# Substitutions in a minibinder against a probable nicotinate-nucleotide adenylyltransferase

The target was a probable nicotinate-nucleotide adenylyltransferase from Pseudomonadota.

Target sequence: MAGRQICIIGGTFNPIHMGHLQMARSAQAQCMADEVWFMPAGQPWQKPNAELAPADVRKKLVELAIDGVHSWRVEPFEIEHEGPTYTVDTLEKLSEQHPDHKFSFVIGADQLANLTSWKHWQSLFDYARIGVVDRTQWGDFQVPEALKRHLLQDRLFRIPMPSVNISSTQIRRQFELLGSANAEVEETARFKLEACLPTAVFKYLTQHPVYGRAQP

Starting binder sequence: MNKDVNLDEFLANLRKGAKAVGRSEDPEEKALYSDLKDIYYRLVFLGVPLSDVIDEKDDLLDRIEEALSKR

Here is the predicted structure of the unmutated complex.
């Protein structure tokens, strides 16, 4: 059986939001990928974070967000793994499990700037191409010197994407405002959340208070 | 559509419409709420200029006013 082209989007997804879905659409188009795999991060091995929702909740939110898109799936490898997960180790194992697949791993500009500090970063290119989300216009795409050869060899490539001003941190703060005694503050937060979250994700999070919101 | 409408006034009208129809089961009001969310997303999260949005949705304020008049 011929292998498939797979774009992997890693992330904490705490929670997933419309910006992540836009990234998936842009990456899938740029890679001409058969599938997009959303790969939630497991436990943060360096710093436990009380603001981090449990891994099973984050997986559920991704499942809800991508429901109905047949070419998108959740890849649970890192959340089912006990202990720390480094991207190079994950990609090695996924390549062993799917030897006929071609993987592209998607990162942001801040991750590109620090890619050479990742464990065994040079070996990443043995297992996947690296796609970088680029929200700049005309010639501002900056690549560290150590990585320029991979850009020339098409192992590192640009994923053009519109700028999307959504962050999971801002979303978590808006959920805190749903507990406000001030009705206008609460109503404004609710509308903003509904505008930047998939409907099923918003509904789940209002029914299961994960991010410090009082029960409705 | 008035070309001189500023963003703050436009967003205030969007929020008024959203409050009015946000829990409605009427199909036209549910469609309006969906449009309000999309427009807010484009203006606030994508930074699309207001002039581009106004040209595409020139009946939006009328729809908001109609919904408010029912309250």

Every structure and outcome described here came from computational prediction, and none was measured.

Variant 1. The outcome of Ala18→Ile, in the binder's first helix, was a predicted loss in engagement of the target. In the starting design, the alanine methyl group lay against the ring of target Phe191. With isoleucine, the binder could not be placed reliably on the target, so the new contacts were unknown. A side chain that branches so near the backbone was probably too bulky for the space beside the ring. The starting design remained the incumbent, the best design so far and the basis for the next substitution.

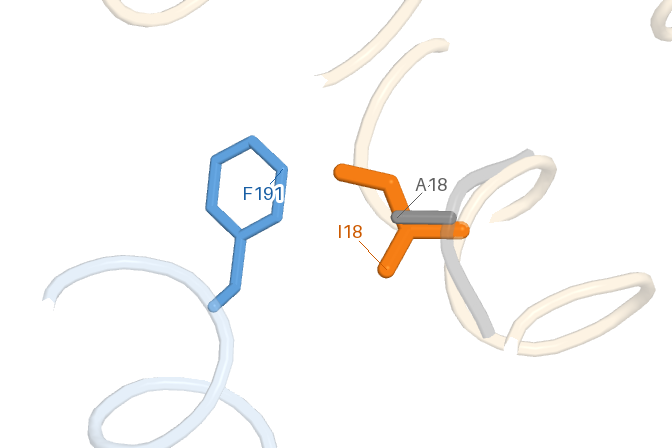
Ala18→Ile is shown beside target Phe191, with the old side chain in gray, the new one in orange and the target residue in blue. These views use one predicted model apiece and draw its polar contacts as dashes; the text counts only contacts that most of the models share.

Variant 2. Lys37→Ala, in the binder's second helix, weakened predicted binding. The lysine had rested against target Phe191, Glu194 and Ala195, whereas the alanine variant gave no dependable model of the complex. Lysine carries a long hydrocarbon stem beneath its charge, and cutting it back to a methyl group plausibly removed useful packing surface. Lys37 was retained.

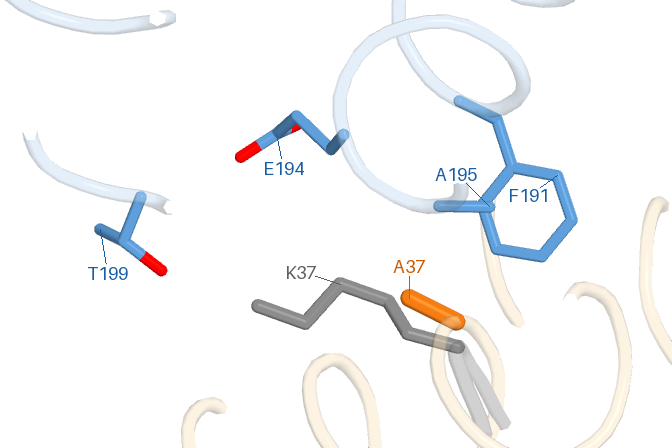
Lys37→Ala is shown with target Phe191, Glu194, Ala195 and Thr199.

Variant 3. Incorporating Lys19→Arg into the binder's first helix boosted predicted affinity. The lysine had lain against target Glu187 and formed a salt bridge with it. Arginine kept the packing on Glu187, extended it to target Glu184 and made its salt bridge with Glu184 instead. Since the charge was unchanged, the benefit may have come from the longer reach and broader guanidinium group of arginine, which suited this acidic stretch of target helix. The variant became the incumbent.

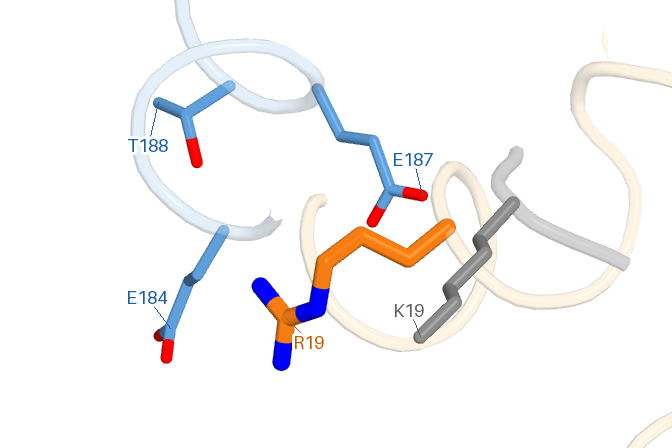
Lys19→Arg is shown with target Glu184, Glu187 and Thr188.

Variant 4. With Arg23→His applied to the loop after the binder's first helix, predicted binding was reduced. In the incumbent, Arg23 formed salt bridges with target Glu186 and Glu187, although it also sat near the positive charge of target Arg190. Histidine replaced that like-charge approach with a hydrogen bond to Arg190 but gave up the salt bridges. Attraction to the glutamates apparently mattered more than relief from the repulsion, and Arg23 stayed.

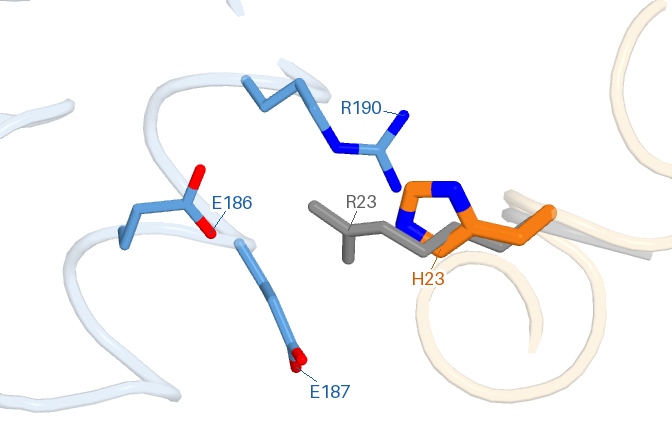
Arg23→His is shown with target Glu186, Glu187 and Arg190.

Variant 5. For the binder in complex with the target, Phe45→Ile in the second helix was predicted to be an affinity-reducing change. The phenylalanine had nestled against target Ile166, Ala195 and Cys196, while its backbone was hydrogen-bonded to that of target Asn165. Isoleucine kept this bond and touched Asn165, Ile166 and Cys196, but no longer Ala195. Nearby, binder Tyr41 lost contact with target Ile166 and binder Leu46 with target Val164, although binder Leu14 gained contact with target Phe191. Exchanging a flat ring for a branched chain seemed to unsettle the neighbouring packing, and the incumbent stood.

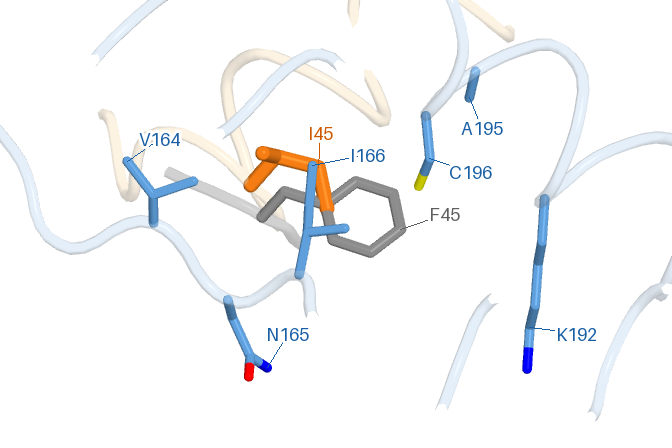
Phe45→Ile is shown with target Val164, Asn165, Ile166, Lys192, Ala195 and Cys196.

Variant 6. The outcome of Phe45→Thr, at the same binder position, was a large loss in predicted engagement. No trustworthy arrangement of the complex emerged, so the fate of the contacts with target Asn165, Ile166, Ala195 and Cys196 could not be followed. Threonine branches like isoleucine but is smaller and more polar, and it probably covered this largely nonpolar patch less well still. Phe45 was kept.

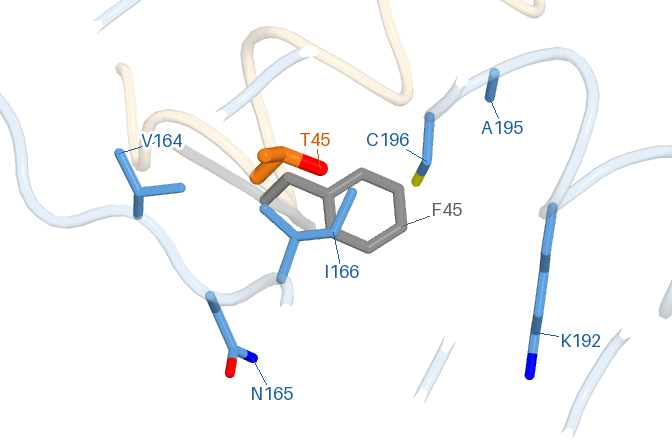
Phe45→Thr is shown with target Val164, Asn165, Ile166, Lys192, Ala195 and Cys196.

Variant 7. Leu46→Gln, in the binder's second helix, strengthened predicted binding. Leucine had packed against target Val164, whereas glutamine only grazed Pro162, Ser163 and Val164 in that target loop. Elsewhere, binder Leu14 came into contact with target Phe191, and binder Phe45 lost contact with target Ala195. The local contacts did not explain the gain, though a flexible polar residue at this edge may have let the binder settle more favorably around Phe191. Gln46 joined Arg19 in the incumbent.

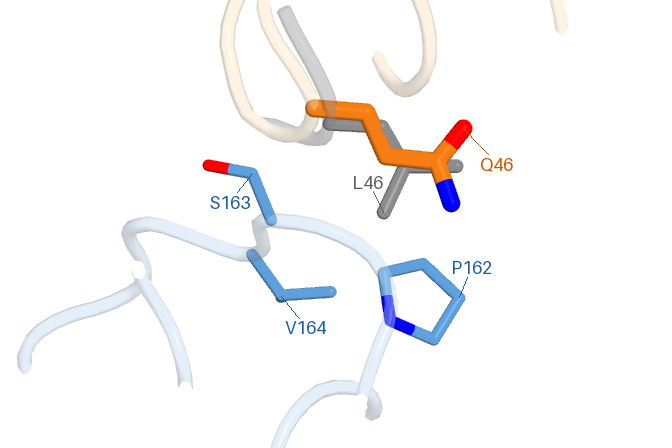
Leu46→Gln is shown with target Pro162, Ser163 and Val164.

Variant 8. Incorporating Arg15→Phe into the binder's first helix greatly boosted predicted affinity. The arginine had scarcely reached target Thr188, but phenylalanine lay against Thr188, Phe191 and Lys192. Binder Arg19 also changed partners, gaining a hydrogen bond to target Thr188 and losing its salt bridge with target Glu184. A threonine methyl, an aromatic ring and a lysine stem can together offer considerable nonpolar surface, and covering it was the likely source of the gain. Phe15 was carried forward with Arg19 and Gln46 in the new incumbent.

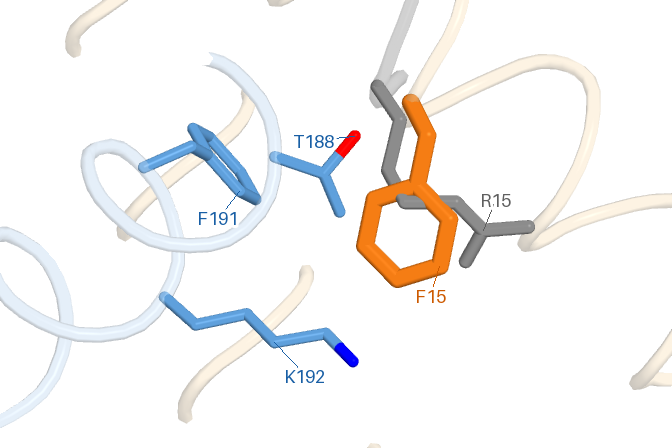
Arg15→Phe is shown with target Thr188, Phe191 and Lys192.

Variant 9. With Lys37→Leu applied to the binder's second helix, predicted binding was roughly maintained. Leucine met the same target residues as lysine, namely Phe191, Glu194 and Ala195. Set beside the loss with alanine, this suggested that the position needed hydrocarbon bulk, and that a positive charge was dispensable even next to Glu194. As the variant offered no clear advantage, the incumbent kept Lys37.

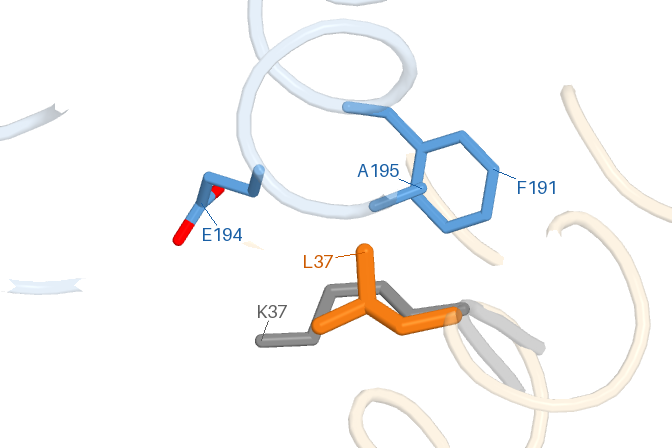
Lys37→Leu is shown with target Phe191, Glu194 and Ala195.

Variant 10. In the modelled complex, Gln46→Tyr in the binder's second helix was a strongly affinity-reducing change. The incumbent's glutamine only brushed target Ser163 and Val164. Tyrosine packed against target Pro162 and Val164 and formed a hydrogen bond with target Gln22, so the contacts alone did not account for the loss. Both leucine and tyrosine engaged this loop more closely than glutamine and both fared worse, which hinted that packing here came at the expense of the overall fit. Gln46 remained.

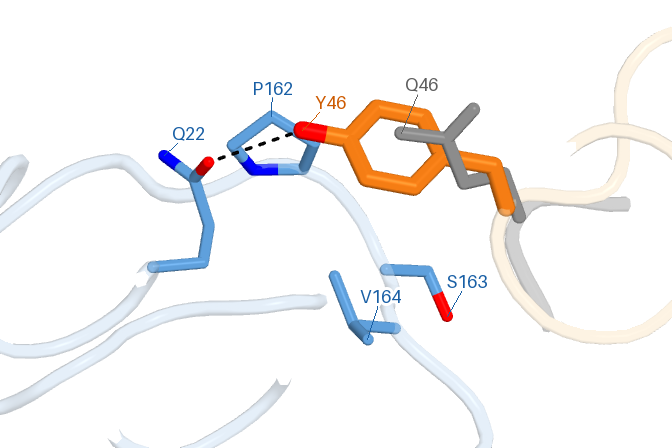
Gln46→Tyr is shown with target Gln22, Pro162, Ser163 and Val164.

Variant 11. The outcome of Ala18→Leu, in the binder's first helix, was a large predicted loss in engagement. Leucine touched target Phe191 just as alanine had, but the adjacent binder residue, Arg19, lost its hydrogen bond to target Thr188. The larger side chain may have wedged the first helix away from the target. Because leucine lacks the near-backbone branch of isoleucine, size was the simplest explanation for both results. The incumbent retained Ala18.

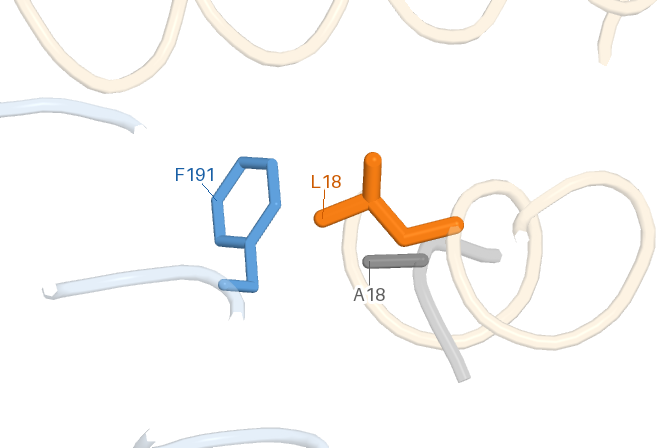
Ala18→Leu is shown with target Phe191.

Variant 12. Tyr41→His, in the binder's second helix, sharply weakened predicted binding. Tyrosine had spanned target Met18 and Ile166. Histidine kept the contact with Met18 and made a hydrogen bond to the backbone of target Ala195, but it no longer packed against Ile166. The smaller, more polar ring was presumably a poorer partner for these nonpolar side chains, and the new hydrogen bond did not compensate. The incumbent was unchanged.

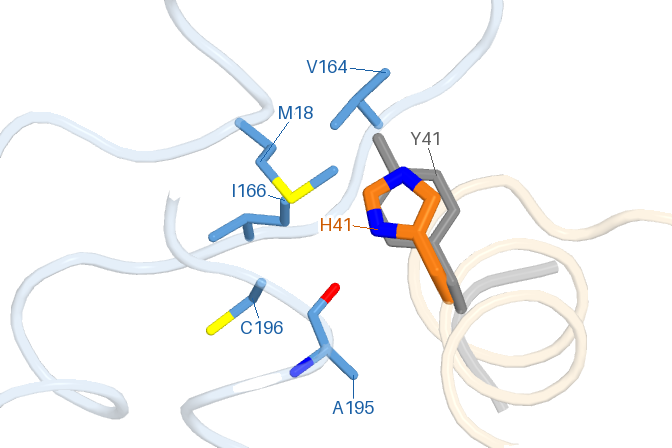
Tyr41→His is shown with target Met18, Val164, Ile166, Ala195 and Cys196.

Variant 13. Incorporating Tyr41→Ala at the same binder position reduced predicted affinity. Alanine gave up the packing on target Met18 and Ile166 and made only glancing contact with target Ala195, while binder Phe45 regained its contact with Ala195. Removing the ring thus cost less than replacing it with histidine. One possible reading was that both substitutions sacrificed nonpolar packing, but that alanine left its neighbours room to adjust and avoided burying polar atoms. Tyr41 was kept.

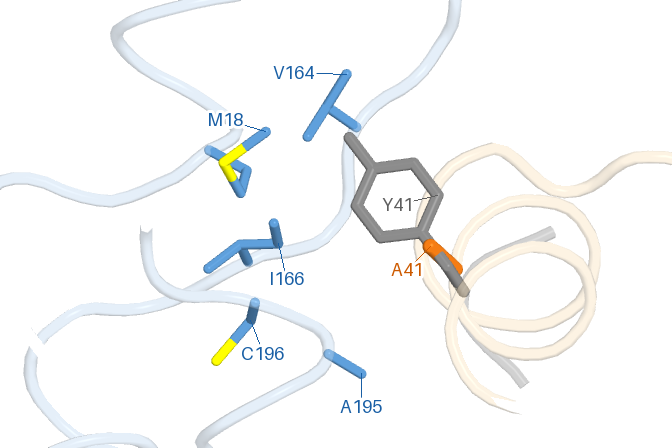
Tyr41→Ala is shown with target Met18, Val164, Ile166, Ala195 and Cys196.

Variant 14. With Phe45→His applied to the binder's second helix, binding was predicted to stay about the same. Histidine preserved the backbone-to-backbone hydrogen bond with target Asn165 and the packing on target Ile166. It lost the contact with target Cys196 but added a side-chain hydrogen bond to the Asn165 backbone. Given the losses with isoleucine and threonine, a flat ring appeared to be the important feature, with the added bond perhaps offsetting the reduced packing. The incumbent kept Phe45.

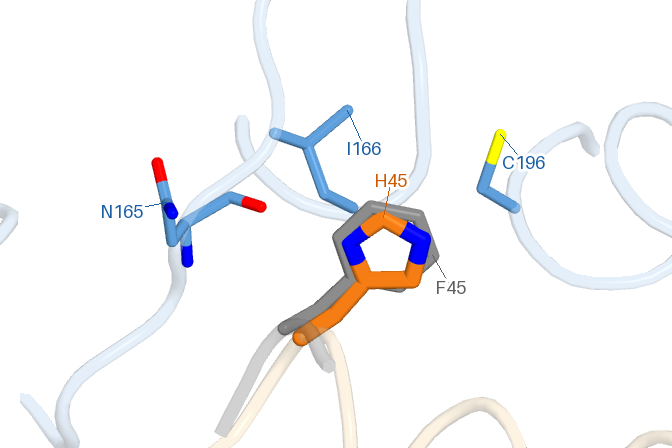
Phe45→His is shown with target Asn165, Ile166 and Cys196.

Variant 15. For the binder in complex with the target, Phe45→Asp was computed to be a strongly affinity-reducing change. Like histidine, aspartate retained the backbone bond with target Asn165 and the contact with Ile166 while losing Cys196, but it added no hydrogen bond. A short, charged side chain probably paid heavily for shedding water beside a nonpolar patch that offered it no partner. The backbone bond alone was evidently insufficient, and the substitution was not carried forward.

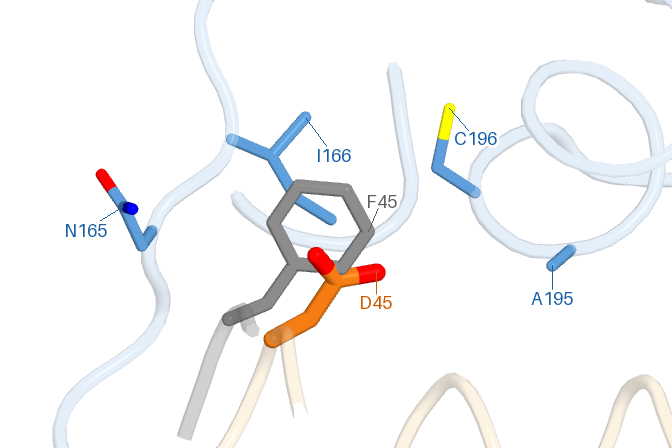
Phe45→Asp is shown with target Asn165, Ile166, Ala195 and Cys196.

The best design overall was variant 8, which combined Arg15→Phe, Lys19→Arg and Leu46→Gln. Its predicted binding was far better than that of the starting design, and its interface was modelled with confidence.

Final binder sequence: MNKDVNLDEFLANLFKGARAVGRSEDPEEKALYSDLKDIYYRLVFQGVPLSDVIDEKDDLLDRIEEALSKR

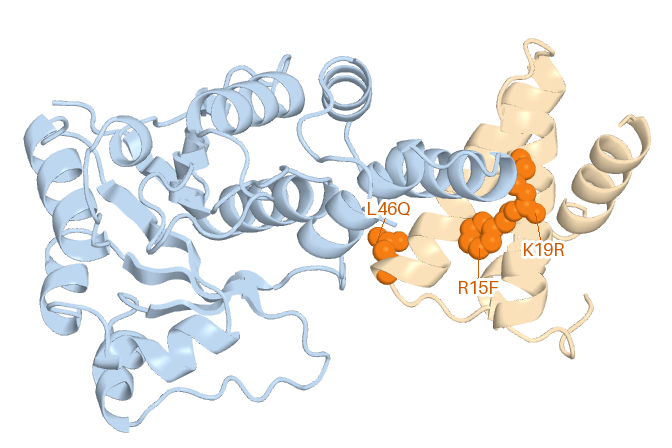
The whole final complex is shown with the target in pale blue, the binder in pale orange and the side chains that differ from the start as orange spheres.

The predictions favored a binder that enclosed target Phe191, here with Leu14, Phe15 and Ala18 from the first helix and Tyr33, Leu36, Lys37 and Tyr40 from the second. Within this cluster they preferred phenylalanine to arginine at binder position 15, a small residue at 18, and a side chain with hydrocarbon bulk, lysine or leucine, at 37. Binder Leu14, Tyr33, Leu36 and Tyr40 were never varied, so their roles rested on modelled contacts alone. Facing the target's acidic Glu184, Glu186 and Glu187, arginine was favored over lysine at binder position 19 and over histidine at 23.

At the second patch, around target Met18, Ile166 and Cys196, the predictions favored tyrosine at binder position 41 and a flat ring, phenylalanine or histidine, at 45, where the backbone paired with target Asn165. At binder position 46 they preferred a lightly touching glutamine to leucine or tyrosine. They disfavored added bulk at 18, truncation at 37 or 41, histidine at 41, and isoleucine, threonine or aspartate at 45. A new hydrogen bond was no guarantee of better predicted binding, particularly when it came at the cost of salt bridges or well-fitted nonpolar packing.